# Substitutions in a minibinder against a bacterial protein

The target is a bacterial Fe/B12 periplasmic-binding domain-containing protein.

Target sequence: MRLVSLLPSATEILVKLGLEKNLVGVSHECDYPKTVQSLPRLTSTRANSKLDSAGIHNSVLEVMKNAVSVYDLDVELLKTLKPDFIVTQDLCDVCAVSFSQVEEACRELLDCKIISLRPKRLGDIWNDVRQTAETLGVKQSGHKFQQEVDERVQAVRDRLAVAGKTKPNIITIEWIDPIYIGGMWLPEMIDIVGGKVCIAESGQPAPIVSREDLAKIDPDVVVVKPCGYKLDQTLKELDLLKKQIPAWSNSPRVYLVDGNSYFNRPGPRILDSLEILAYCTHPNLFPEFGEQYKEGIISLRPGLQLPSN

Starting binder sequence: MTEEERRARRELRRRLRRNFKSPQYLHALRQIVADLEAQVPEMPLVRELVEMDTEELRRFMFRLQGLDPDQPDDD

Predicted complex (target, then binder):
Amino acid sequence: MRLVSLLPSATEILVKLGLEKNLVGVSHECDYPKTVQSLPRLTSTRANSKLDSAGIHNSVLEVMKNAVSVYDLDVELLKTLKPDFIVTQDLCDVCAVSFSQVEEACRELLDCKIISLRPKRLGDIWNDVRQTAETLGVKQSGHKFQQEVDERVQAVRDRLAVAGKTKPNIITIEWIDPIYIGGMWLPEMIDIVGGKVCIAESGQPAPIVSREDLAKIDPDVVVVKPCGYKLDQTLKELDLLKKQIPAWSNSPRVYLVDGNSYFNRPGPRILDSLEILAYCTHPNLFPEFGEQYKEGIISLRPGLQLPSN
Amino acid sequence: MTEEERRARRELRRRLRRNFKSPQYLHALRQIVADLEAQVPEMPLVRELVEMDTEELRRFMFRLQGLDPDQPDDD
Repeated sequence: MRLVSLLPSATEILVKLGLEKNLVGVSHECDYPKTVQSLPRLTSTRANSKLDSAGIHNSVLEVMKNAVSVYDLDVELLKTLKPDFIVTQDLCDVCAVSFSQVEEACRELLDCKIISLRPKRLGDIWNDVRQTAETLGVKQSGHKFQQEVDERVQAVRDRLAVAGKTKPNIITIEWIDPIYIGGMWLPEMIDIVGGKVCIAESGQPAPIVSREDLAKIDPDVVVVKPCGYKLDQTLKELDLLKKQIPAWSNSPRVYLVDGNSYFNRPGPRILDSLEILAYCTHPNLFPEFGEQYKEGIISLRPGLQLPSN
Repeated sequence: MTEEERRARRELRRRLRRNFKSPQYLHALRQIVADLEAQVPEMPLVRELVEMDTEELRRFMFRLQGLDPDQPDDD
């Protein structure tokens, strides 16, 4: 069985289901586990690697004009790989490859089928894994994953039940300019870790919020995890973050978290993101998660200062 | 302007509006601008693009497509 994955969450799902050896191609953004990075890449950015020096201004304008769609699909490579299944999103979203291009290529392949993912809520992520497992004939692996979900979620709830009543006000920042507050599955994750949602509704897109509106909120915890950003990229934007968020008088705890690996990718590592959020929310209750995920977390000092060590 | 051209412009407007509501798109668009800066850092248009905030960039992208950035969308 030959599988193609056109998004990072789909790759992580397929690997979690024990189907890594069945992957024959991935998107250029697929980076986890590291072993998938050696596979053929079916997508690329539309960034022009060569500008015409004789018409440089018009060449730049053409790059920007084409940036309505930021990725290309290698249709000929896709056909050459002869996949039995392509796992992708059903509405080739703002940054994704056109779903119609995938459908057209799939129709030219004998017995090729498309698995389309579109999660909005936490339960949709679990359902996507289960339905993918059923479609690919690995239903037992899907059941095993659901057991892991139930156990890891319950372990967090059980520890909170012993510890007491405090529910910190939590803000998650999904983008810095403008400020986006984490939506979709983030409100449900905040509830599970014993926090209080300040902004955003479960199942709804991340809302844009002004600095002035943020100033009306007294958060206890702020988690900064810009979509697609590794920690070093977020660190380069600390001055911008200072301009974009208010100087809250109550000095909330502020964490930078790897937004490439965690929170924003609706795959199996949402469970890791839940544990990271549990640590950020209640560090004294979940110190082992702080240690486990330490490479993906920076705890800032007051005034958005880097830690001394 | 034909009805097909009107439909194409409405679809493009909707797509750009959706794009600029997506952190994923904003991230990819900033990478494209960064790639341009790496190739031609002294070019005046590129220097302008690098310094645009997201609203300025949105307006630039709409105008580049021949669309009014202030026109309301029916959806």

Every structure and outcome here is a computed prediction rather than an experimental measurement.

## Round 1: D to S at position 53

The starting design is the first reference. Its loop residue D53 grazes the target's D177. Given serine here, the variant is expected to surpass the reference in binding.

S53 also only brushes D177, and the binder's R30 loses its salt bridge to that residue. Removing repulsion between two negative charges may outweigh the loss. S53 is carried forward in the new reference.

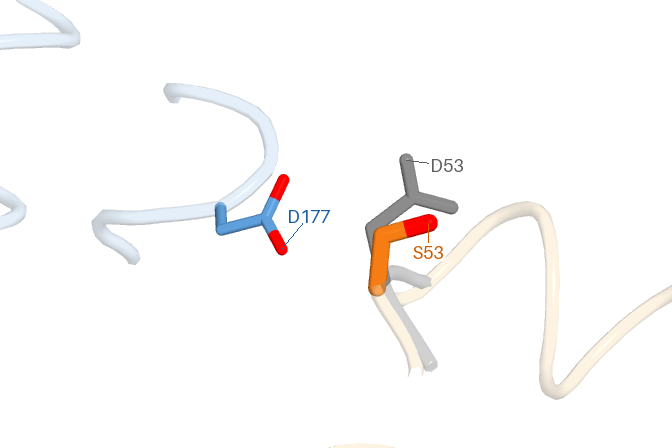
D (gray) to S (orange) at position 53, with the target's D177 (blue). Each close-up shows one of several predicted models, with close polar atoms joined by dashes; the text counts only contacts that most of the models share.

## Round 2: I to W at position 32

In the binder's second helix, I32 rests against the target's A47 and V70. Engineered into the reference, tryptophan is predicted to loosen binding.

W32 keeps those partners, adds target R46, V63, N66 and A67, and hydrogen-bonds to V63's backbone. However, binder Y25, D35 and L36 each lose a contact, suggesting that the bulky ring displaces its neighbors. I32 stays.

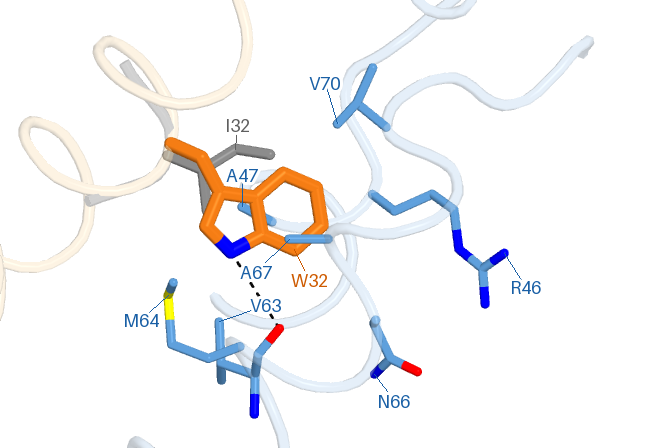
I to W at position 32, with target residues including A47, V63 and V70.

## Round 3: N to Q at position 19

N19, in the binder's first helix, hydrogen-bonds to the backbone of target V68. Against the reference, the glutamine variant roughly ties on predicted affinity.

The longer amide makes the same bond, so either length appears to serve. Binder R15 gains a bond to that backbone, while Y25 loses contact with target V94. N19 is retained.

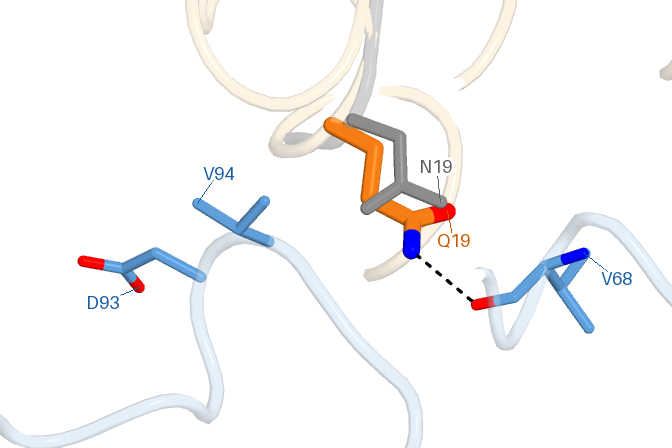
N to Q at position 19, with target V68, D93 and V94.

## Round 4: L to I at position 26

L26, in the binder's second helix, lies against the target's aromatic W175 and Y180. Given isoleucine, the variant is expected to fall short of the reference in binding.

I26 touches both rings, but binder H27 and T54 lose hydrogen bonds to target G228 and D177, respectively. Branching nearer the backbone may shift how the helix sits. L26 stays.

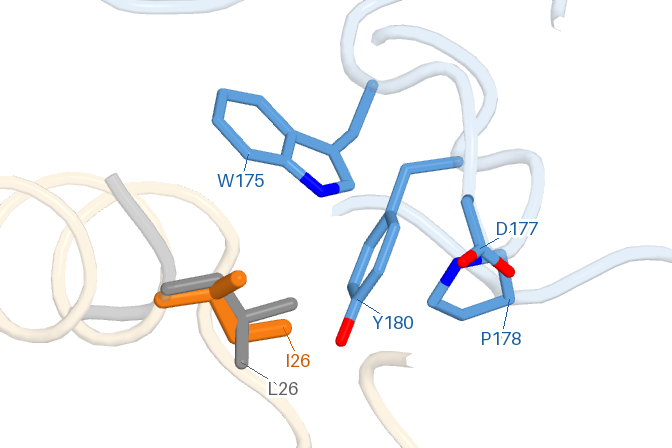
L to I at position 26, with target W175, D177, P178 and Y180.

## Round 5: A to L at position 28

The small A28, in the binder's second helix, meets target V70 and Y71. Built into the reference, leucine greatly loosens modelled binding.

L28 has the same partners, while binder T54 loses a hydrogen bond to target D177. The contacts hardly explain so large a drop, but the space may be too tight for leucine. A28 remains.

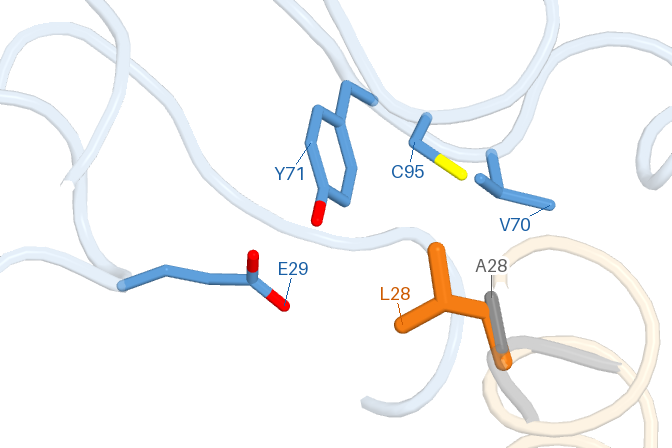
A to L at position 28, with target E29, V70, Y71 and C95.

## Round 6: V to A at position 33

V33, also in the binder's second helix, touches target M64. Against the reference, the alanine variant comes out about level on computed affinity.

A33 makes no steady target contact, and binder D35 gains a hydrogen bond to target T45. Valine's contact seems dispensable, perhaps because other binder residues also cover M64. The reference keeps V33.

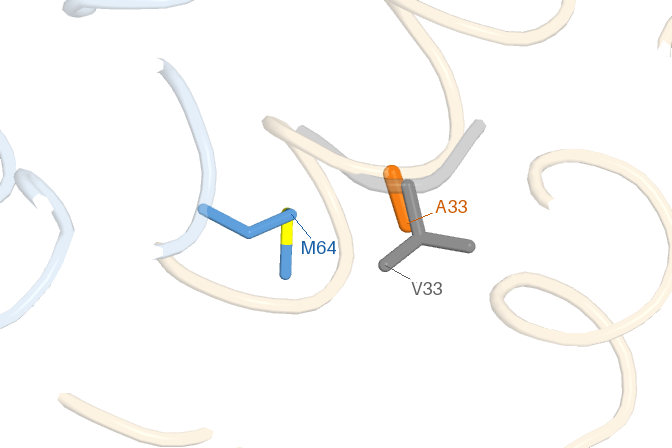
V to A at position 33, with target M64.

## Round 7: M to E at position 43

M43, in the loop after the binder's second helix, contacts target I56, H57 and V60. Given glutamate, the variant is expected to far surpass the reference in binding.

E43 gives up V60 but still lies against I56 and H57, and now hydrogen-bonds to the histidine. Binder N19 also picks up contact with target V94. The likely benefit is a carboxylate that pairs with the polar ring while the carbon stem preserves some packing. E43 joins S53 in the new reference.

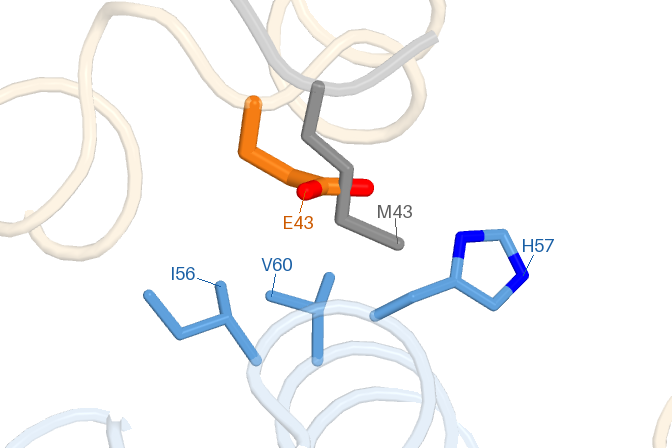
M to E at position 43, with target I56, H57 and V60.

## Round 8: E to N at position 43

The binder's new E43 touches target I56 and bonds to H57. Introduced into the reference, asparagine is predicted to weaken binding.

N43 only skims I56, H57 and V60, and the hydrogen bond disappears. A new salt bridge between binder R18 and target D93 does not compensate. Glutamate's reach, its charge or both probably matter, and E43 stays.

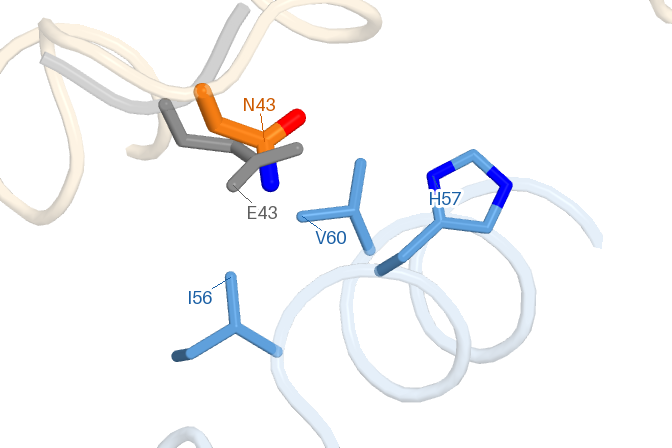
E to N at position 43, with target I56, H57 and V60.

## Round 9: A to S at position 28

The binder's A28 still sits against target V70 and Y71. Compared with the reference, the serine variant roughly ties on modelled affinity.

S28 keeps both contacts and adds a hydrogen bond to Y71, without evident benefit. Together with the leucine result, this suggests that size matters more here than polarity. A28 is retained.

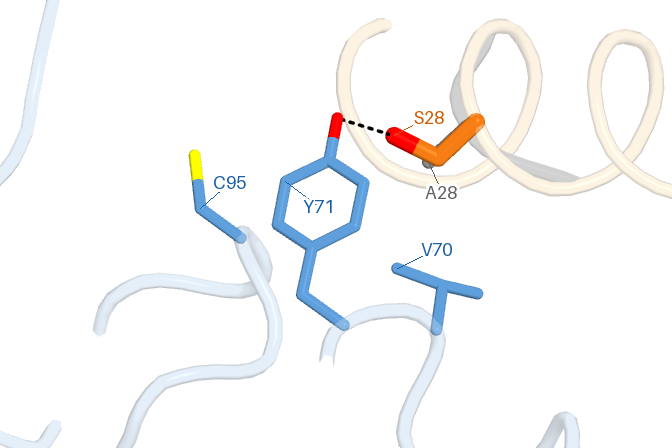
A to S at position 28, with target V70, Y71 and C95.

## Round 10: S to Y at position 22

S22, in the loop before the binder's second helix, lightly brushes target C95 and Y180. Given tyrosine, the variant is expected to bind about as well as the reference.

Y22 reaches target V94 and P205, but binder N19 loses V94, and the backbones of binder K21 and T54 lose hydrogen bonds. The gains and losses plausibly cancel. S22 stays.

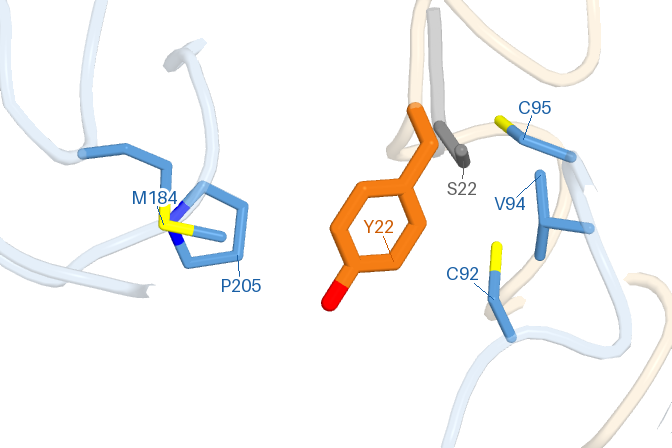
S to Y at position 22, with target residues including V94, C95 and P205.

## Round 11: D to K at position 35

D35, in the binder's second helix, hydrogen-bonds to target T45 and touches A47. Engineered into the reference, lysine roughly preserves predicted binding.

K35 lies along both residues without the bond, and binder K21 and Q39 also lose hydrogen bonds. Tolerance of a charge reversal suggests that this site needs no particular charge. D35 remains.

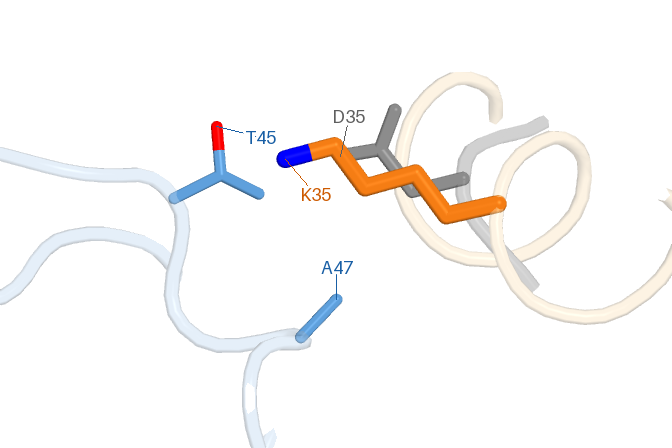
D to K at position 35, with target T45 and A47.

## Round 12: P to G at position 23

P23 begins the binder's second helix, nestled against target E174, W175 and Y180. Against the reference, the glycine variant loses heavily on predicted affinity.

G23 makes only glancing contact with target W175, Y180 and C227, while binder N19 and Q24 lose their hold on target V94 and C227, respectively. Proline probably supplies both a nonpolar surface for the aromatic rings and a rigid backbone, and glycine offers neither. P23 stays.

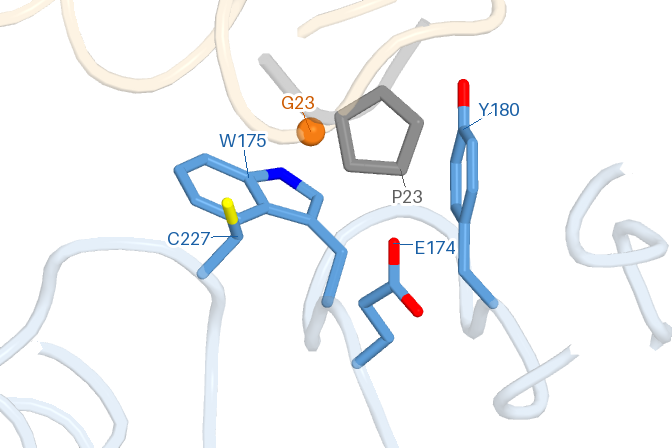
P to G at position 23, with target E174, W175, Y180 and C227.

## Round 13: V to Y at position 33

The binder's helical V33 still leans on target M64. Given tyrosine, the variant is expected to fall far short of the reference in binding.

Y33 touches M64, but binder L36 no longer does. Since alanine is tolerated, the likely problem is a large ring crowding the nonpolar cluster around M64. V33 is retained.

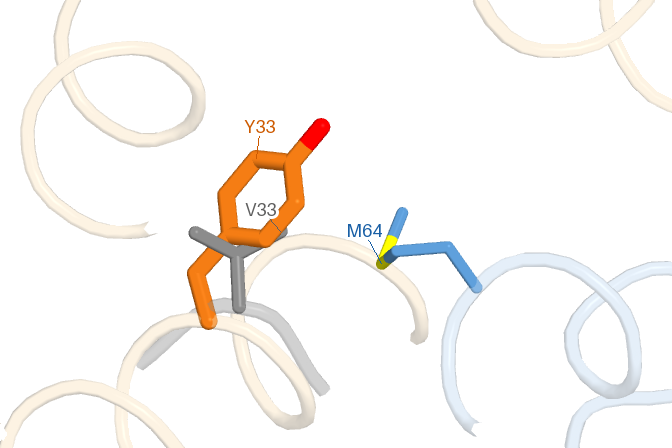
V to Y at position 33, with target M64.

## Round 14: L to Q at position 26

In the current reference, the binder's L26 rests on target W175. Placed there, glutamine is predicted to loosen binding.

Q26 contacts target W175 and Y180 and hydrogen-bonds to the latter. That bond may not repay the cost of stripping water from an amide. As isoleucine also falls short, both shape and nonpolar character seem to count. L26 stays.

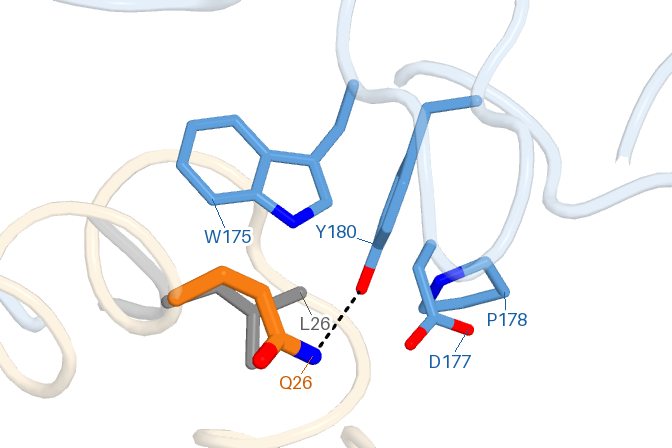
L to Q at position 26, with target W175, D177, P178 and Y180.

## The resulting design and what the target favors

The best design combines D to S at position 53 with M to E at position 43, and is predicted to bind far better than the start.

Final binder sequence: MTEEERRARRELRRRLRRNFKSPQYLHALRQIVADLEAQVPEEPLVRELVEMSTEELRRFMFRLQGLDPDQPDDD

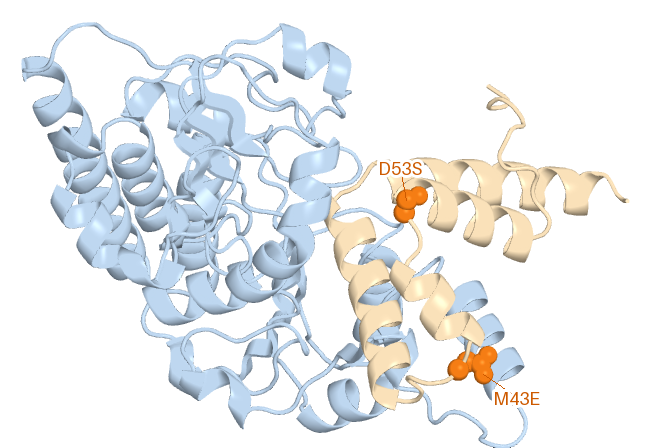
The final complex, with the target pale blue, the binder pale orange and the substituted side chains S53 and E43 as orange spheres.

In the modelled complex, the binder's second helix carries much of the interface. The predictions favor rigid proline at 23 and leucine at 26 against target W175, a small side chain at 28 against V70 and Y71, and modest nonpolar residues at 32 and 33. Binder L36, L49, F60, M61 and L64 surround target M64, although no substitution tests them.

In the binder's loops, the predictions favor glutamate at 43 to bond with target H57, and neutral serine over aspartate at 53 beside target D177. Positions 19, 22 and 35 tolerate the alternatives tried. The changes to avoid, on these predictions, are added bulk at 28, 32 or 33, glycine at 23, isoleucine or glutamine at 26, and asparagine at 43, even when they bring new contacts.